Mutating a nanobody against 8-oxo-dGTP diphosphatase

The target, 8-oxo-dGTP diphosphatase from the Parcubacteria group: MEKNQNFHVGLKAFVQKGRKLLILQESDRYKSGGKWELPGGRIKETESDVSSKDILERELKEECGRTLKVKVGEIVSVWIRGDHPDAQIFLVGFECKYKSGQPTLSNEHISYAWIEKGDVRKYNFAGGYLESIKEFFKKV

The starting binder, a 114-residue nanobody: QVQLVESGGGLVQAGGSLRLSCAASGSISSFPVVGWYRQAPGKQRELVAAIVFNIFTYYADSVKGRFTLSRDNAKNTVYLQMNSLKPEDTAVYYCNVIKGQSYWGQGTQVTVSS

Predicted starting complex, target first:
């Protein structure tokens, strides 16, 4: 019998400001330069009964600070990140509307950018993100 | 610990239908992700359909419009209704749930003859 695949679950935010999408660059602990991703993170063991929107709000505050205000909306996509060194991650993407401010990054990220549809191919995204972000921009 | 038991597989003619069931030993309504994967001979296991946070249902493009994922929380059972079956749907189908870690059933064979 083949080994079963184990997944972590991660929640990610498509934070849209007009025609732009917020992306974050991971710190360089994985590879030089780090890969680009969306704000958010994995569900913690202590969050088994916490709502998905509350979990994503916690992740946004941790990664982007209190200086970025957004409204968490509905789930719009799922994808799998297979290139993470710890585990494969089943990712759940939420539509999020920008309200005000700018990110204040934690030490988990070294940069952020607000990108448009034409900019997507300029960035080295973590596995699975490129296609999910392209699909998101088709709906903008 | 969650145990999953799939049933409902079998041999069916092209154009036919099957309904797969996955009975869980614990409450499935508390699981962030509940769904079905399939693996054809010589291919990687692929996500077929999933219910996410009890409100969002994903389907792979290859099955949209033909497959319907549903659940019965009172029976702790997930169903995959497969209509208009094609030979390329032939695979072992696995029930999967994710909460903190991933749990898998043993799989059920679906064979679609032409």
């Amino acid at each position: 019998m083949e080994k079963n695949q184990n997944f972590h679950v991660g929640l990610k935010a498509f934070v849209q400001k007009g025609r732009k999408l917020l992306i974050l660059q991971e710190s360089d602990r994985y590879k030089s330069g780090g890969k680009w991703e969306l704000p958010g993170g994995r569900i913690k063991e202590t969050e088994s009964d916490v709502s998905s929107k509350d979990i994503l709000e916690r992740e946004l505050k941790e990664e982007c600070g209190r200086t970025l205000k957004v409204k968490v909306g509905e789930i719009v996509s799922v994808w799998i990140r297979g290139d993470h060194p710890d585990a494969q991650i089943f990712l759940v993407g939420f539509e999020c509307k920008y309200k005000s401010g700018q990110p204040t990054l934690s030490n988990e990220h070294i940069s952020y950018a607000w990108i448009e549809k034409g900019d997507v191919r300029k960035y080295n995204f973590a596995g699975g993100y490129l296609e999910s972000i392209k699909e998101f921009f088709k709906k903008v | 610990q969650v145990q999953l038991v799939e049933s409902g597989g079998g041999l069916v003619q092209a154009g036919g239908s099957l309904r797969l069931s996955c009975a869980a030993s614990g409450s499935i309504s508390s699981f962030p992700v509940v769904g079905w994967y399939r693996q054809a001979p010589g291919k990687q296991r692929e996500l077929v359909a999933a219910i996410v946070f009890n409100i969002f249902t994903y389907y792979a493009d290859s099955v949209k419009g033909r497959f319907t994922l549903s659940r019965d929380n009172a029976k702790n059972t997930v169903y995959l209704q497969m209509n208009s079956l094609k030979p390329e749907d032939t695979a072992v189908y696995y029930c999967n749930v994710i909460k903190g870690q991933s749990y898998w059933g043993q799989g059920t064979q679906v064979t679609v003859s032409s």

The site centers on a hydrophobic patch of target strands that includes Val9, Leu11, Val78, Phe90 and Val92. Beside it, the target's N-terminal loop offers Phe7 and several hydrogen-bonding groups. Numbering runs sequentially along each chain and follows no antibody scheme, and all mutations are in the binder. Every structure and binding effect here is computed, not measured. Each round is compared with the reference, the best design so far.

1. Binder Phe56, in CDR2, rests against target Ile75, Val76 and Val78. Will the target be bound less tightly after F56Y? Yes, less tightly, by prediction, so the start remains the reference. The variant cannot be placed reliably on the target, which leaves the effect of the added hydroxyl unexplained.

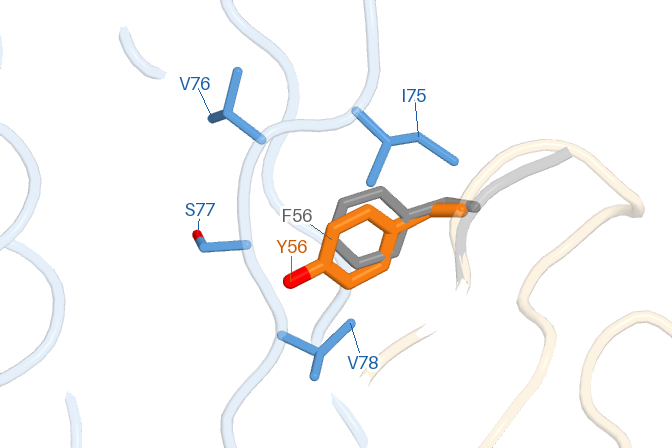
F56Y is laid onto the reference pose, with the old side chain gray, the new one orange, and target Ile75, Val76, Ser77 and Val78 blue. Here and below, any dashes link polar atoms that lie close in one sampled model; only those that persist from model to model count as bonds in the text.

2. Binder Phe31, in CDR1, has no steady contact with the target. Is F31K harmful or helpful? Very helpful, the prediction says, and this variant becomes the reference. Lys31 lies against target Ser48 and hydrogen-bonds to the backbone of Glu47, Ser48 and Val50, while binder Phe53 gains contact with target Val9. Lysine's flexible chain ends in an ammonium group that can donate to several carbonyls at once, so it probably anchors a loop that phenylalanine leaves unused.

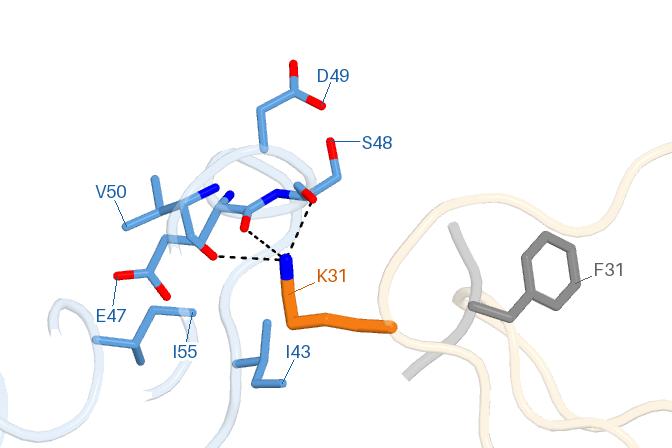
F31K is shown with target Ile43, Glu47, Ser48, Asp49, Val50 and Ile55.

3. In the binder's CDR2, Ala50 grazes target Phe90 and Tyr58 leans on target Val78. Is binding preserved, improved, or reduced following A50S and Y58R? Predicted binding is greatly reduced, and neither mutation is kept. No dependable structure emerges. Both mutations bring more polar groups toward hydrophobic residues, a plausible cost, but their effects cannot be separated.

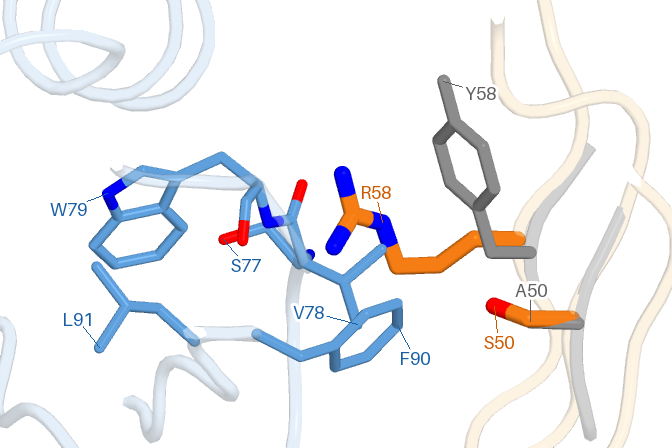
A50S and Y58R are overlaid on the reference pose near target Val78, Trp79 and Phe90.

4. Binder Val33, in CDR1, sits against target Phe90. Will the target be held less tightly after V33Y? Yes, far less tightly in the model, so valine stays. The variant's contacts are uncertain, but a tyrosine ring may be too large for a space that suits a small, branched side chain.

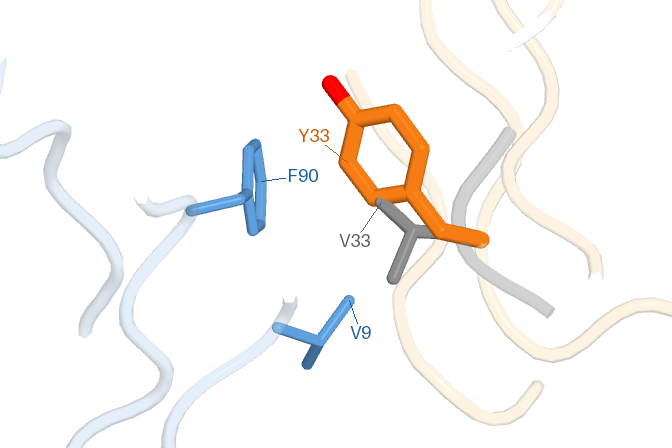
V33Y is superimposed on the reference pose beside target Val9 and Phe90.

5. In the binder's CDR3, Asn96 touches target Phe7, while Ser102 lies against target Asn6 and hydrogen-bonds to it and to the Phe7 backbone. Is N96M with S102Y harmful or helpful? Very harmful to predicted binding, and the reference stands. The modelled arrangement is too uncertain to read. Two larger side chains could crowd the target's N-terminal loop, though either alone might be responsible.

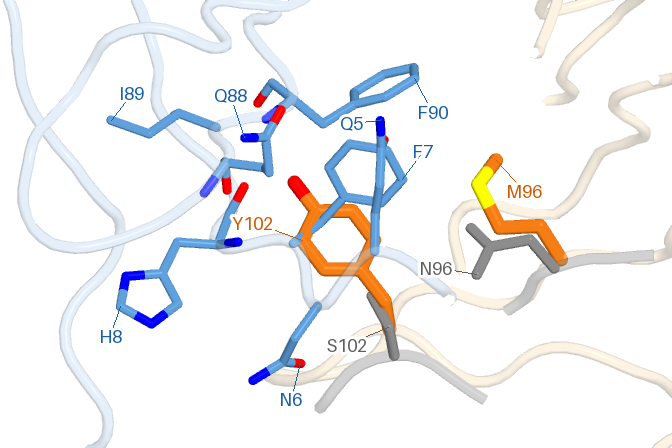
N96M and S102Y are laid onto the reference pose near target Gln5, Asn6, Phe7, His8 and Phe90.

6. Binder Phe53, in CDR2, nestles among target Val9, Leu11, Ile43, Ser52 and Val92, and binder Ser102 bonds to target Asn6 and Phe7. Is binding preserved, improved, or reduced following F53L and S102A? Sharply reduced, as computed, so both are dropped. There is no trustworthy placement to inspect. Leucine may underfill the space around the ring, and alanine lacks serine's hydrogen-bonding hydroxyl; either loss could matter.

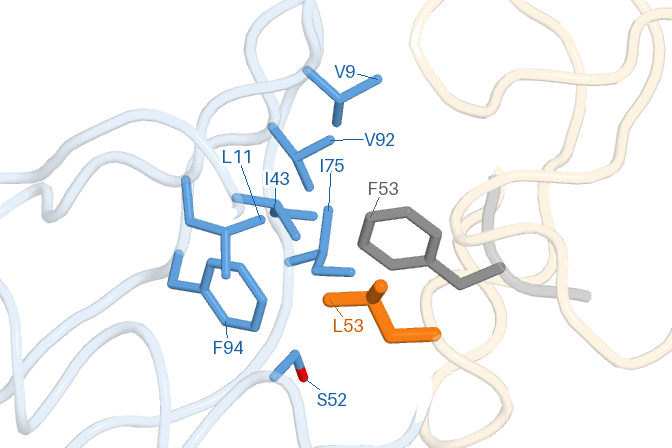
F53L is shown among target Val9, Leu11, Ile43, Ser52, Ile75, Val92 and Phe94.

7. In the binder's CDR2, Ile55 contacts target Ile75, and Phe56 lies along target Ile75 through Val78. Will the target be bound less tightly after I55T and F56Y? No, more tightly, by prediction, and both mutations join Lys31 in the reference. Tyr56 keeps the ring's contacts and adds a hydrogen bond to the backbone of target Val76. Thr55 only brushes target Ile75, and binder Lys31 stops resting on target Ser48 but keeps its hydrogen bonds. The new bond may help, yet F56Y alone fares worse in round 1. Any benefit from tyrosine may therefore depend on Thr55 or Lys31, or the gain may come from threonine itself.

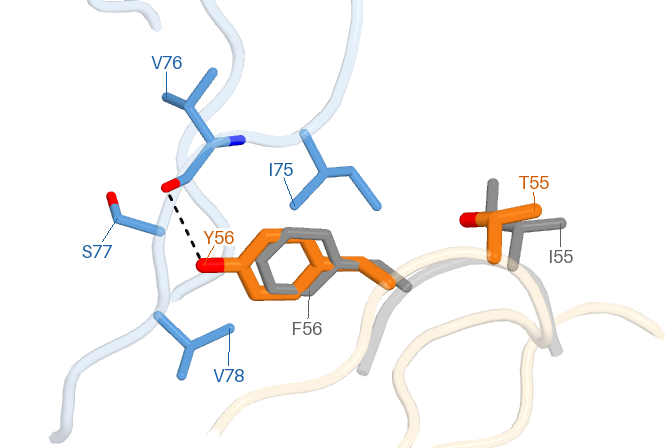
I55T and F56Y appear beside target Ile75, Val76, Ser77 and Val78.

8. Binder Gln101, in CDR3, makes only glancing contact with target Asn6. Is Q101L harmful or helpful? Neither, apparently: predicted binding is about the same, and the reference is unchanged. Leu101 finds no lasting partner, and the backbone of binder Ser102 loses its hydrogen bond to target Asn6. The side chain at 101 seems to contribute little.

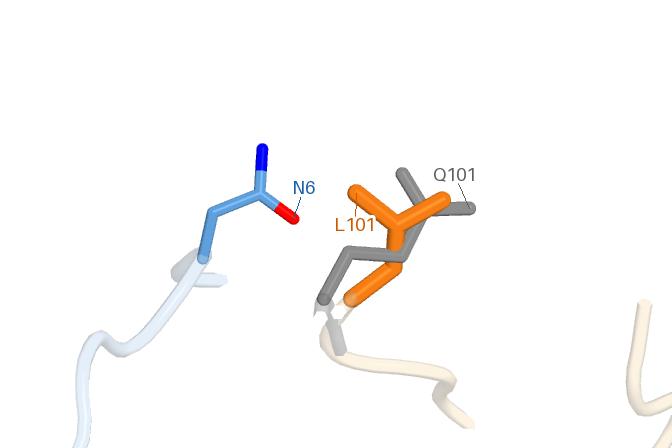
Q101L is shown next to target Asn6.

9. Binder Val33 meets target Phe90, whereas binder Thr57, in CDR2, has no consistent target contact. Is binding preserved, improved, or reduced following V33P and T57I? Much reduced in the prediction, so neither is carried forward. The complex is poorly defined. Proline removes a backbone hydrogen-bond donor and could distort the end of CDR1, but a cost from Ile57 cannot be excluded.

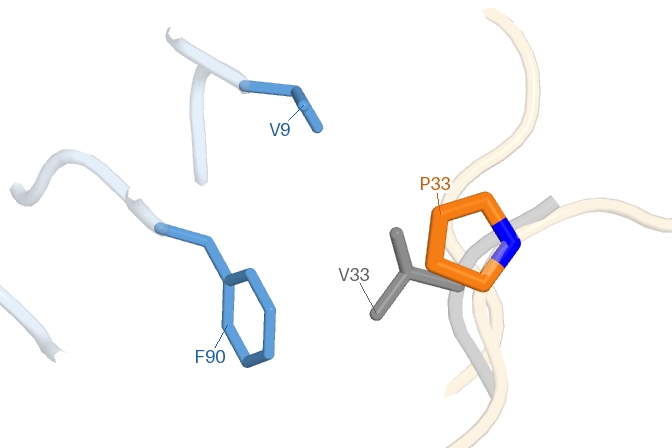
V33P is overlaid on the reference pose with target Val9 and Phe90.

10. Binder Lys31 now touches target Ile43 as well as bonding to the backbone of Glu47, Ser48 and Val50, and binder Tyr58 covers target Val78. Will the target be held less tightly after K31I and Y58F? Yes, a far weaker hold is expected, and the pair is set aside. The new contacts cannot be assigned. Isoleucine's side chain cannot replace lysine's hydrogen bonds, a likely cost, although losing the hydroxyl at 58 may also count.

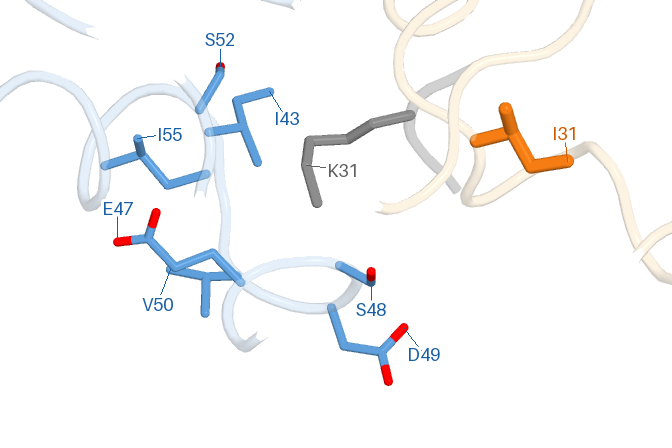
K31I is shown with target Ile43, Glu47, Ser48, Asp49 and Val50.

11. Binder Ile98, in CDR3, fits against target Phe7, Val9 and Phe90. Is I98L harmful or helpful? Harmful, according to the model, so isoleucine stays. Leu98 reaches the same residues, but binder Asn96 loses target Phe7 and binder Ser102 loses its backbone bond to target Asn6. A close approach of like charges, binder Asp61 and target Glu135, also disappears without rescuing the result. Moving the side chain's branch point may shift how CDR3 sits against the N-terminal loop.

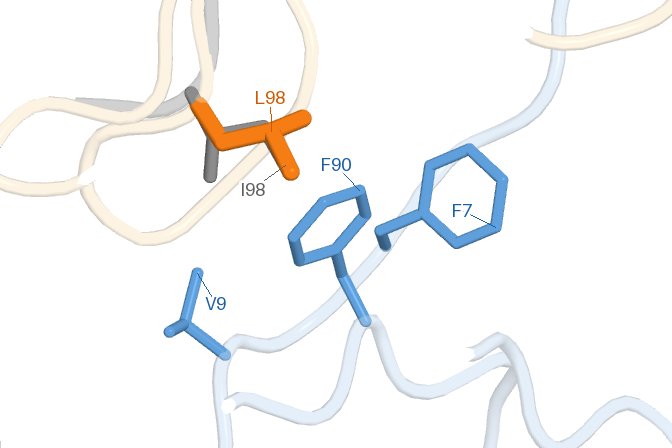
I98L appears among target Phe7, Val9 and Phe90.

12. Binder Lys31 holds the target loop around Ser48, and binder Tyr58 contacts target Val78. Is binding preserved, improved, or reduced following K31N and Y58L? Computed binding is greatly reduced, and the reference holds. No clear binding geometry results. Asparagine can donate hydrogen bonds but is uncharged and perhaps too short, while leucine lacks tyrosine's flat ring. Either could account for the loss.

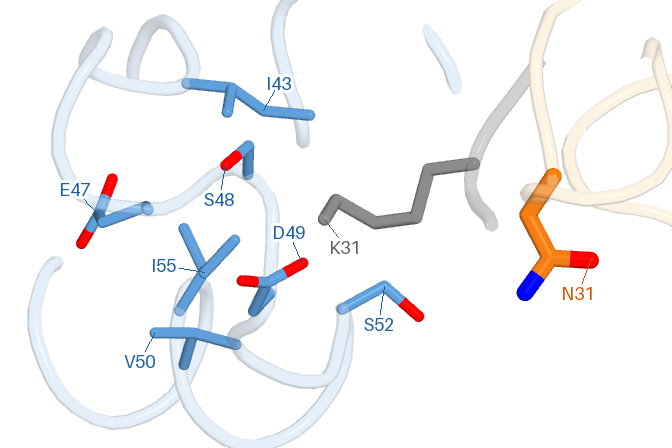
K31N is laid onto the reference pose near target Ile43, Glu47, Ser48 and Val50.

13. Binder Val52, in CDR2, presses on target Phe90 and Val92, while binder Lys31 bonds to the target's loop backbone. Will the target be bound less tightly after K31F and V52I? Yes, far less tightly, by prediction, and both are discarded. The variant's position on the target is unresolved. K31F undoes the large gain of round 2 and probably explains much of the drop, leaving the effect of the extra carbon at 52 unknown.

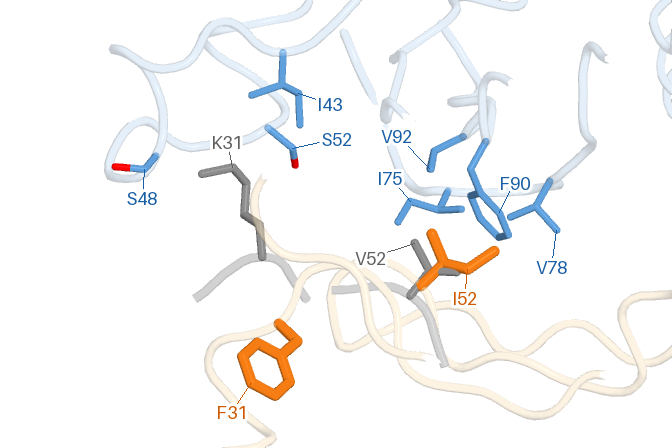
K31F and V52I are superimposed on the reference pose with target Ile43, Ser48, Phe90 and Val92.

14. Binder Tyr58 has target Val78 as its only steady partner. Is Y58M harmful or helpful? Very harmful, the computation suggests, so tyrosine stays. The model offers no reliable contacts, but this mutation isolates position 58. Hydrophobicity alone seems insufficient there, and tyrosine's rigid ring, its hydroxyl or both may be needed.

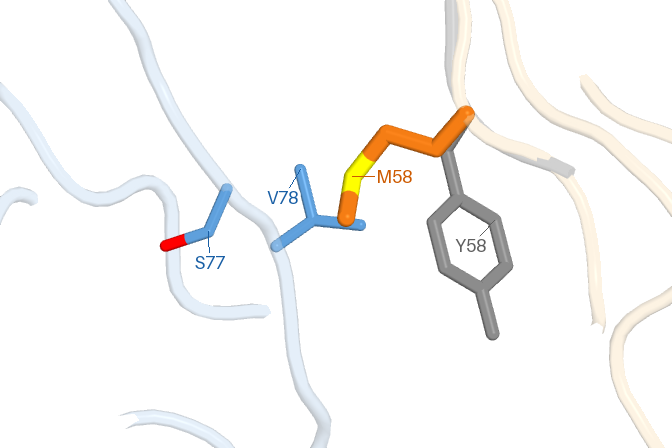
Y58M is overlaid on the reference pose beside target Ser77 and Val78.

15. Binder Ser30, in CDR1, just reaches target Ser48. Is binding preserved, improved, or reduced following S30N? Roughly preserved, as modelled, and the reference keeps serine. Asn30 skims target Ser48 and Asp49. Exchanging small polar residues at the rim of the interface probably changes little.

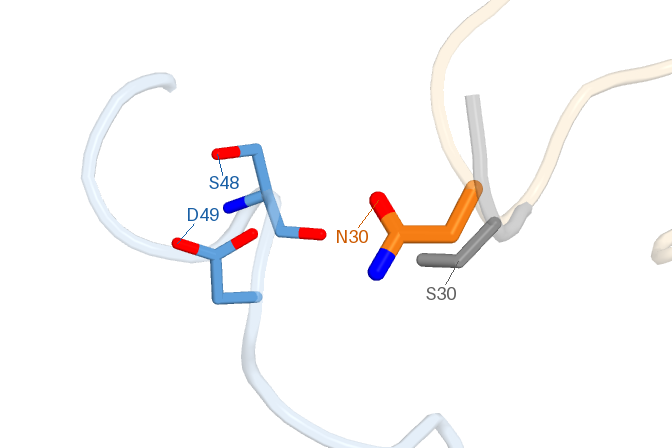
S30N is shown with target Ser48 and Asp49.

16. Binder Phe53 contacts target Val9, Leu11, Ser52, Ile75 and Val92, and binder Tyr56 lies along target Ile75 through Val78, bonding to the Val76 backbone. Will the target be held less tightly after F53Y and Y56W? Yes, predicted binding is far weaker, and neither is kept. No convincing complex forms in the model. A hydroxyl at 53 might be buried without a partner, or tryptophan at 56 might fit poorly and forfeit the backbone bond.

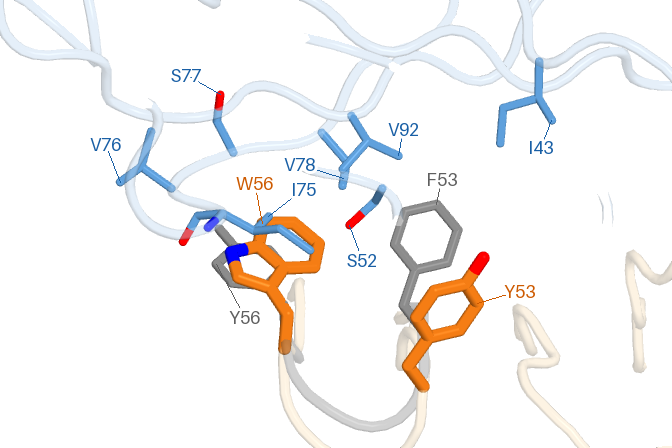
F53Y and Y56W are laid onto the reference pose near target Ile43, Ser52, Ile75, Val76, Val78 and Val92.

The best design overall comes from round 7 and carries F31K, I55T and F56Y. It is predicted to bind far better than the start, with moderate confidence in the modelled interface.

Its sequence: QVQLVESGGGLVQAGGSLRLSCAASGSISSKPVVGWYRQAPGKQRELVAAIVFNTYTYYADSVKGRFTLSRDNAKNTVYLQMNSLKPEDTAVYYCNVIKGQSYWGQGTQVTVSS

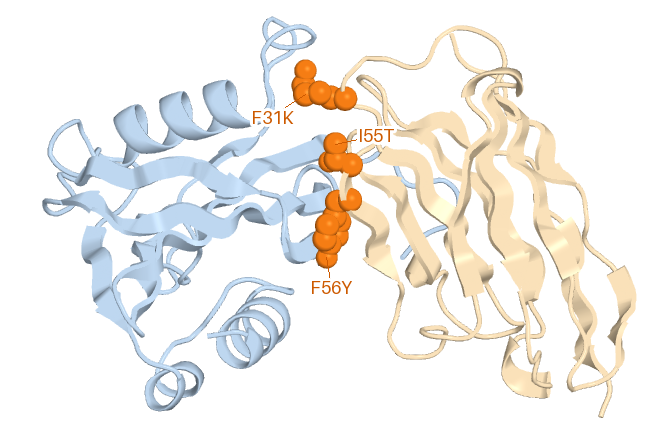
The whole final complex shows the target in pale blue and the binder in pale orange, with the side chains changed by F31K, I55T and F56Y as orange spheres.

Against this target, the predictions favor a closely fitted hydrophobic center with hydrogen bonds to the target's backbone around it. The clearest gain is lysine at binder position 31, reaching the target loop from Glu47 to Val50. Single mutations also support compact Val33 and branched Ile98 against target Phe90, and Tyr58 over target Val78.

Evidence from paired mutations is less direct. It favors keeping binder Phe53 among the target's aliphatic side chains, and small, polar Asn96 and Ser102 beside the target's N-terminal loop. Binder Tyr56, bonding to target Val76, is favored only in the company of Thr55 and Lys31. Binder positions 30 and 101 tolerate the substitutions tried. The predictions argue against adding bulk near target Phe90, giving up the binder's lysine at 31 or tyrosine at 58, and treating similar hydrophobic side chains as interchangeable.